# A helical minibinder against a lactoylglutathione lyase family enzyme

An isoleucine, set between two aspartates in a long surface loop, marked the binding site on the target, a catechol 2,3-dioxygenase-like enzyme of the lactoylglutathione lyase family. The starting design was a 64-residue minibinder whose first two helices lay against this loop and the neighbouring strands.

Target sequence: MTATSEFTITGVDFVAVPARDFDASVRFYGEVLGLPFVKRWGSMPGAEFQAGNLTLAIMEPTAFGQEFQTHRLPIALQVDDVPAARAHLEAKGVRFVTDLIDSGSCHQAIFLDPAGNALDLHHRYAPVPS

Starting design: SEAQRLLEKLKALAAAVQTERQRELSLELSRVYNRFVPAGGDDEEQRRLAEEFDRLAREFEAAN

The structures and binding effects described here were computed, so they are plausible estimates and not measurements. Each design was made from, and compared with, the best one so far, called the working design.

## Contacts with the target's loop and strands

The first design changed binder Asn34 to Leu. In the second helix, the asparagine had hydrogen-bonded to the backbone of target Leu100 and Asp102. Predicted affinity was far lower, and the binder could no longer be placed reliably. Leucine is similar in size but has no amide, so it probably covered those backbone groups without satisfying them.

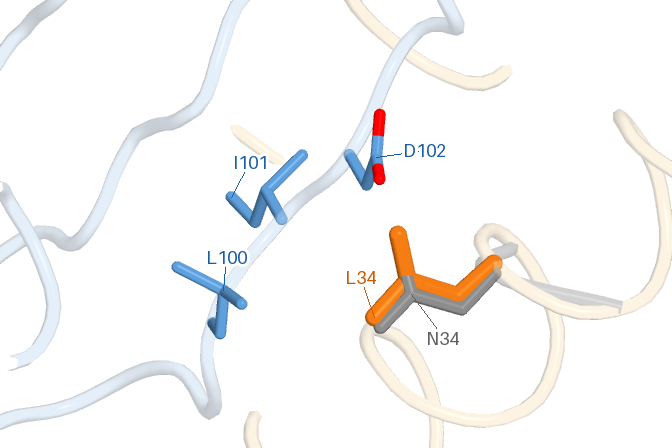
Asn34 to Leu, overlaid on the earlier pose, with the old side chain in gray, the new one in orange and target Leu100, Ile101 and Asp102 in blue. These views use one predicted model apiece and draw its polar contacts as dashes; the text goes by what most predictions agree on, which may be fewer bonds.

Binder Ala14, which rested on target Ile110 from the first helix, was mutated to Asp. The modelled interface deteriorated severely. No dependable binding mode emerged, presumably because a carboxylate pressed against a hydrocarbon side chain gives up water and gains no partner.

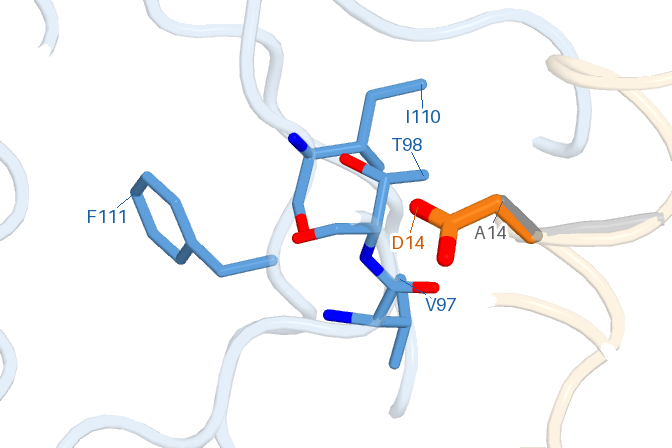
Ala14 to Asp, overlaid on the earlier pose, near target Val97, Thr98, Ile110 and Phe111.

Val17 to Leu lengthened a residue in the binder's connecting loop that lay against target Val97. Computed binding went down. Leucine kept the same partner, so the contacts did not explain the loss, although the shorter valine may have fitted the space better.

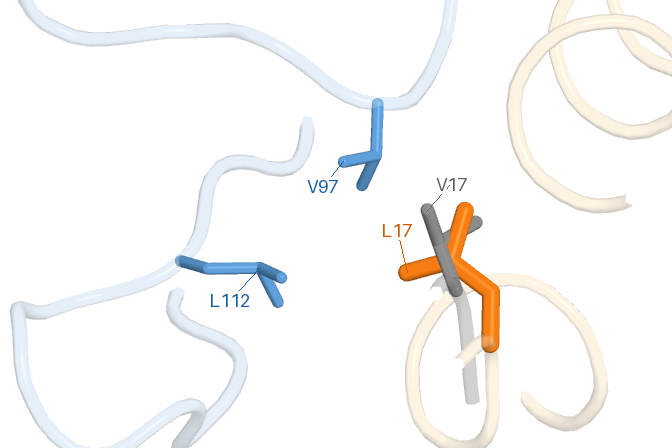
Val17 to Leu, with target Val97 and Leu112.

In the first helix, binder Leu7 only grazed target Ile101 and Gln108. Mutating Leu7 to Phe was expected to reduce affinity. The ring packed against both residues, but binder Lys11 lost its hydrogen bond to target Gln108 and its salt bridge to target Asp120. The added bulk may have crowded its neighbour one turn along the helix.

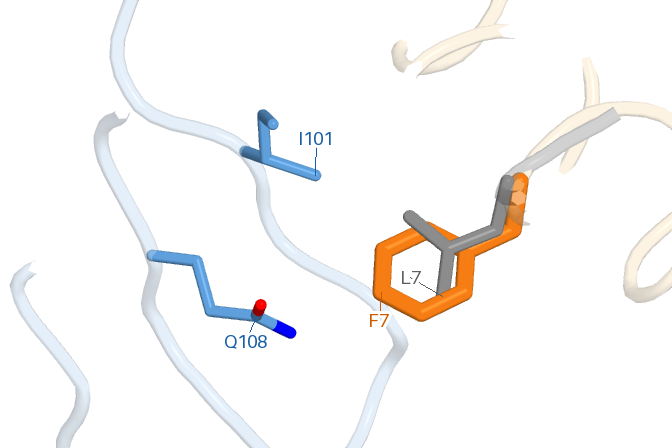
Leu7 to Phe, beside target Ile101 and Gln108.

## The second helix along the target loop

Binder Glu20 formed a salt bridge with target Arg95, and Glu20 to Arg reversed its charge. The mutation was predicted to be strongly deleterious, leaving the binder's position uncertain. Repulsion had probably replaced attraction, at a spot where binder Arg23 already brought positive charge close to Arg95.

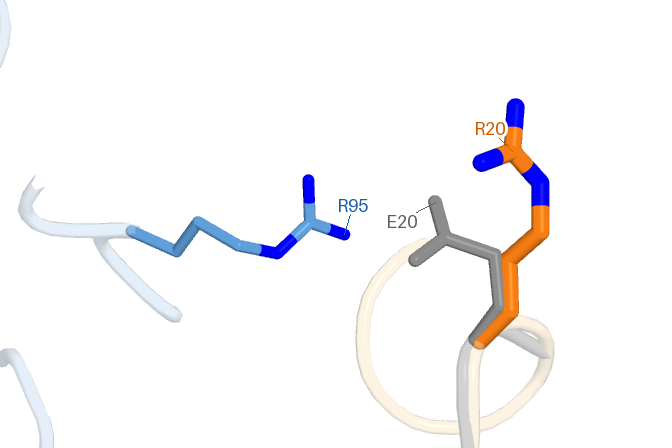
Glu20 to Arg, overlaid on the earlier pose, with target Arg95.

The next design changed binder Leu27, which packed against target Thr98, to Asp. Computed binding fell sharply, and no convincing complex was obtained. Aspartate offers little nonpolar surface to the threonine, and its charge may also have been repelled by nearby target Asp99.

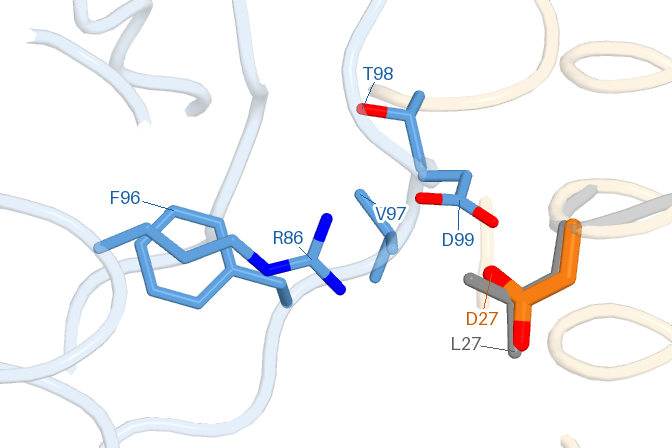
Leu27 to Asp, overlaid on the earlier pose, near target Arg86 and Phe96 through Asp99.

Asn34 to Gln added a methylene to the binder side chain that bonded to the backbone of target Leu100 and Asp102. Predicted affinity was much lower, with no trustworthy placement of the binder. Since glutamine retains the amide, this result and the leucine one together suggested that the position needed both the polar group and the exact reach of asparagine.

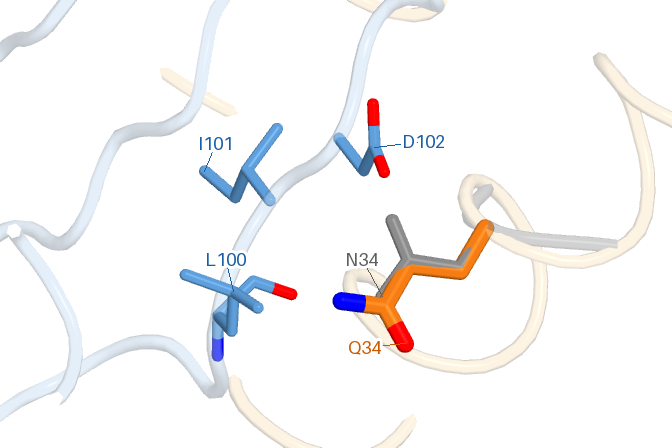
Asn34 to Gln, overlaid on the earlier pose, with target Leu100, Ile101 and Asp102.

Two binder mutations were then combined, Leu27 to Gln and Ser30 to Ala. Both original residues touched target Thr98, and the serine also contacted target Asp99 and hydrogen-bonded to its backbone. The modelled interface deteriorated greatly, to the point that the docking was unreliable. Poorer nonpolar packing, the missing hydroxyl or both could have been responsible.

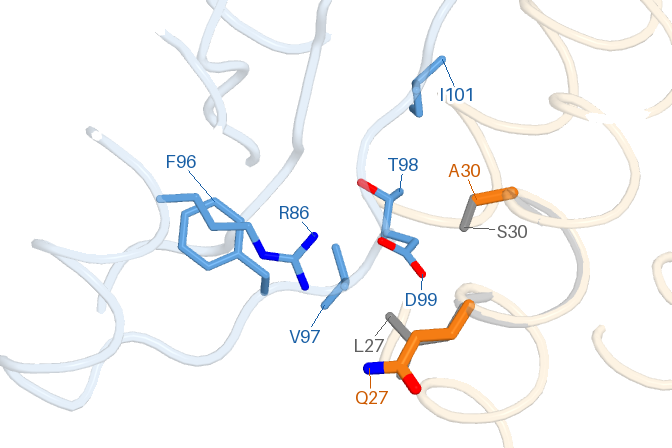
Leu27 to Gln and Ser30 to Ala, overlaid on the earlier pose, with target residues including Val97, Thr98 and Asp99.

## The strand face and the ends of the loop

Binder Lys11 hydrogen-bonded to Gln108, lay on Ile110 and paired with Asp120, all in the target's strands. With Lys11 mutated to Tyr, predicted affinity was higher, and this became the working design. Tyrosine gave up the salt bridge but kept a hydrogen bond to Gln108 and packed on both Gln108 and Ile110. A rigid ring with a polar tip apparently suited this mixed surface better than a flexible, charged chain.

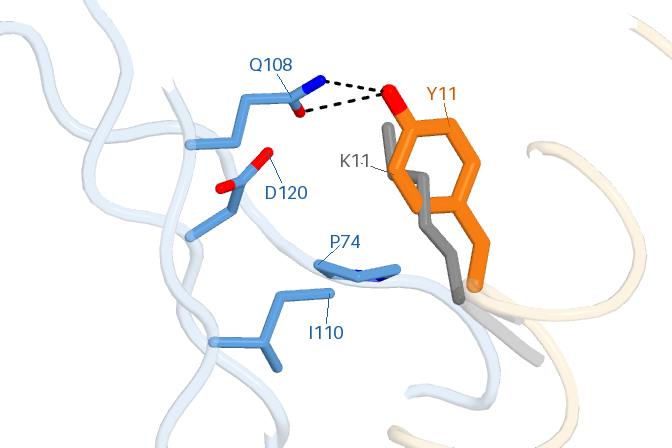
Lys11 to Tyr, with target Pro74, Gln108, Ile110 and Asp120.

Arg23 to Met was paired with Asn34 to Lys. Binder Arg23 had packed on target Arg95 and Val97 and bonded to the backbone of target Phe96, while binder Asn34 had bonded to the backbone further along the loop. The pair was expected to reduce affinity substantially.

Methionine kept the packing and lysine formed a salt bridge with target Asp99, but neither retained the backbone hydrogen bonds. The helix also seemed to shift: binder Ser26 and Leu27 gained contacts with target Val97, while binder Arg31 and Tyr33 lost packing on target Asp99 and Ser103, respectively. The earlier results made Asn34 a likely contributor, but the effect of Met23 was not isolated.

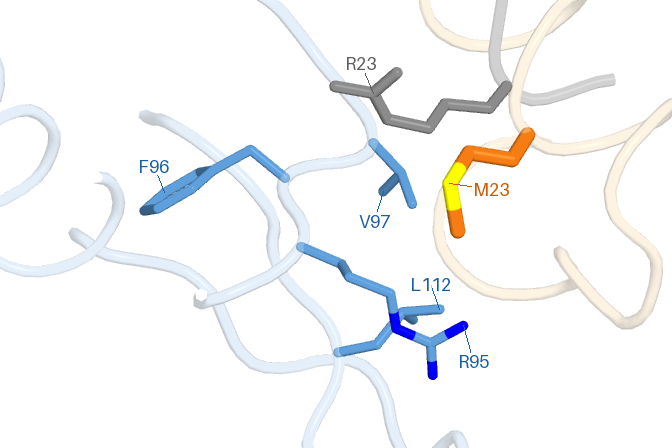
Arg23 to Met, with target Arg95, Phe96, Val97 and Leu112.

## Positions outside the contact surface

Binder Leu29, in the second helix, had no persistent contact with the target. Leu29 to Met was predicted to be neutral and was not kept. Methionine likewise stayed clear of the target, as might be expected for a conservative exchange away from the interface.

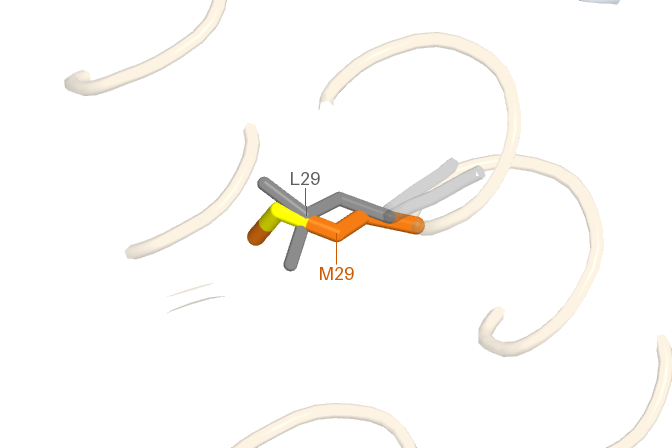
Leu29 to Met, with no target residue near enough to be drawn.

Another design combined Glu8 to Phe in the first helix with Pro38 to Lys in the second. Neither original residue touched the target consistently. Computed binding went up, and both mutations entered the working design. The new side chains made no lasting contacts either, leaving the gain unexplained. Removing a proline may have steadied the helix, but neither mutation was tested alone.

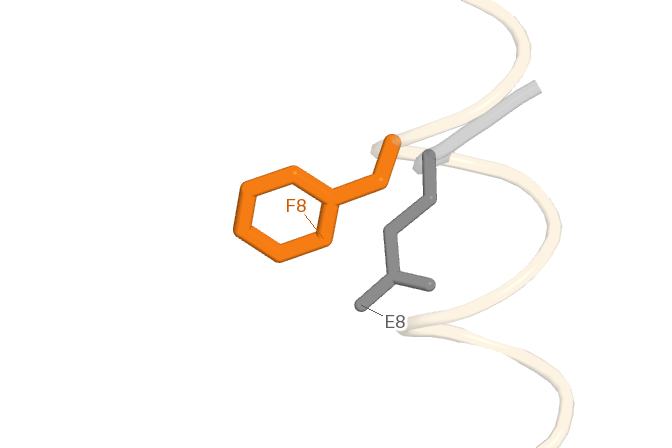
Glu8 to Phe, with no target residue within drawing distance.

## Around target Ile101

Leu10 to Ile moved the branch point of a binder side chain that packed on target Ile101. Predicted affinity was essentially unchanged, and leucine stayed. Isoleucine only brushed target Thr98 and Ile101, suggesting that this position tolerated somewhat looser nonpolar packing.

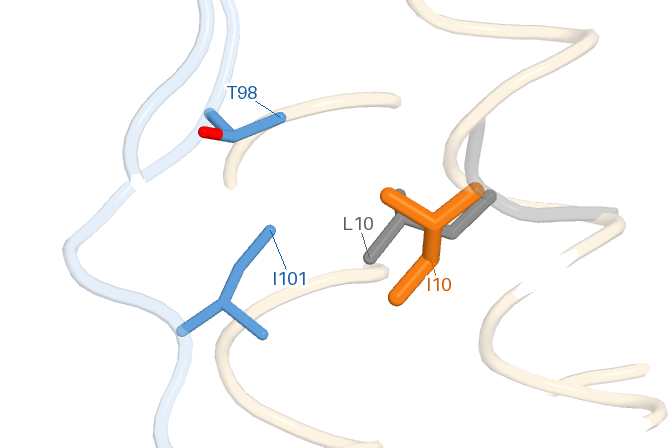
Leu10 to Ile, with target Thr98 and Ile101.

Binder Tyr33, which lay against target Ile101 and Ser103, was changed to Phe. The modelled interface neither improved nor deteriorated appreciably, so tyrosine was retained. Phenylalanine made the same contacts, implying that the hydroxyl added little to what the ring supplied.

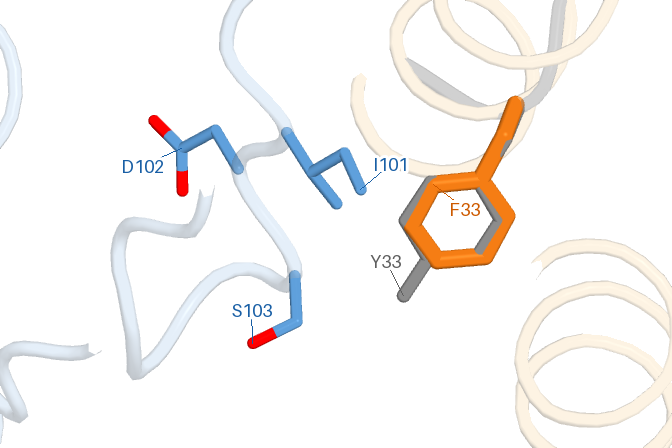
Tyr33 to Phe, beside target Ile101, Asp102 and Ser103.

## Facing target Val97 to Asp99

Ser26 to Gly removed a binder side chain from a position that hydrogen-bonded to the backbone of target Val97. The mutation was predicted to be beneficial and was carried forward. Glycine made only glancing contact with target Val97 and Thr98, and binder Leu27 lost its packing on Val97. However, binder Leu10, Ser30 and Asn34 gained packing on target Thr98, Asp99 and Ile101, respectively. The vacated space may have let the helices settle closer to the loop, outweighing the lost bond.

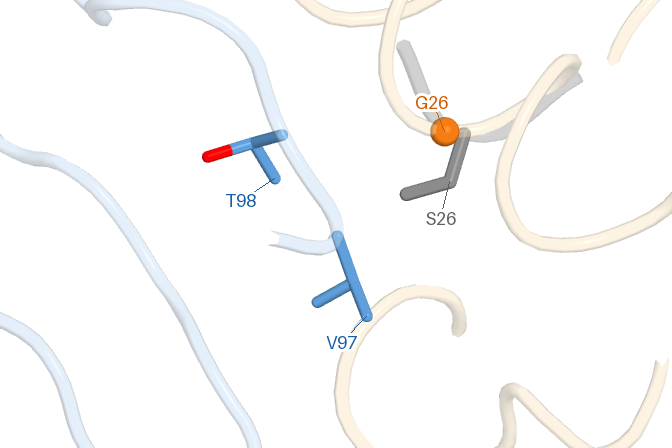
Ser26 to Gly, with target Val97 and Thr98.

Binder Leu27, still resting on target Thr98, was mutated to Tyr. Computed binding stayed about level, and the working design kept leucine. Tyrosine spread across target Val97, Thr98 and Asp99 and hydrogen-bonded to target Arg86. Meanwhile, binder Leu10 and Ser30 lost the packing they had just acquired, so gains and losses plausibly cancelled.

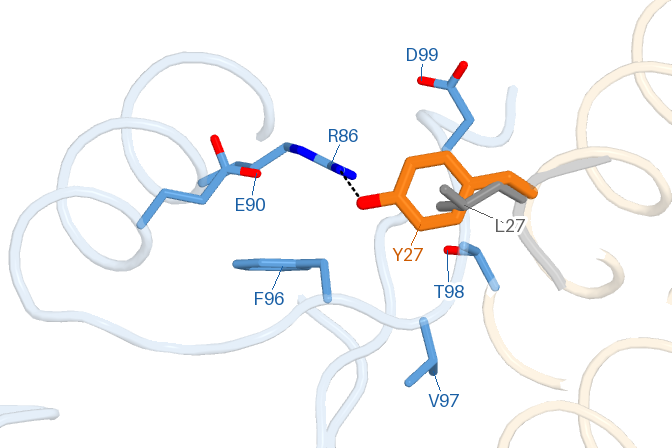
Leu27 to Tyr, with target residues including Arg86, Val97, Thr98 and Asp99.

Arg31 to Tyr replaced a binder residue that packed on target Asp99 and formed a salt bridge with it. Predicted affinity was lower, and the mutation was dropped. Tyrosine found no stable partner, and a new contact between binder Ala15 and target Leu73 apparently did not compensate for the lost ion pair.

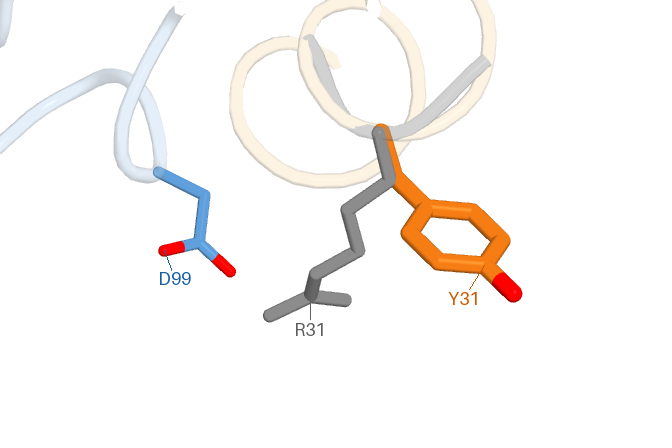
Arg31 to Tyr, with target Asp99.

## What this target wants from a binder

The best design carried Glu8 to Phe, Lys11 to Tyr, Ser26 to Gly and Pro38 to Lys. Its interface was modelled with confidence, and its predicted affinity was far higher than that of the starting design.

Final design: SEAQRLLFKLYALAAAVQTERQRELGLELSRVYNRFVKAGGDDEEQRRLAEEFDRLAREFEAAN

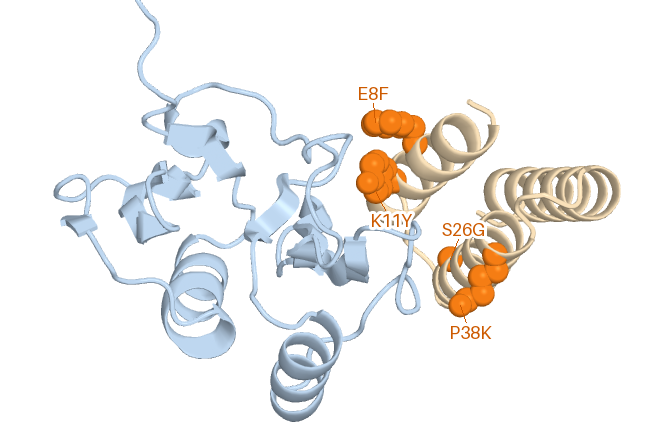
The final complex, with the target in pale blue, the binder in pale orange and side chains that differ from the start as orange spheres.

The predictions favored a binder that followed the target loop closely. Binder Asn34, bonded to the backbone of Leu100 and Asp102, tolerated neither substitution tested alone. Binder Arg23 and Ser30 also bonded to the loop backbone, although their individual importance remained unresolved. Complementary charges were preferred at binder Glu20, facing target Arg95, and binder Arg31, facing target Asp99.

For packing, the predictions favored tyrosine at binder position 11 over target Gln108 and Ile110, alanine at 14, valine at 17 and glycine at 26. They accepted leucine or tyrosine at 27, leucine or isoleucine at 10, and tyrosine or phenylalanine at 33. Phe8 and Lys38 were favored as a pair, without direct contacts. They disfavored acidic side chains against target Ile110 or Thr98, added positive charge facing target Arg95, extra bulk at binder positions 7 and 17, and any change to the length or polarity of Asn34.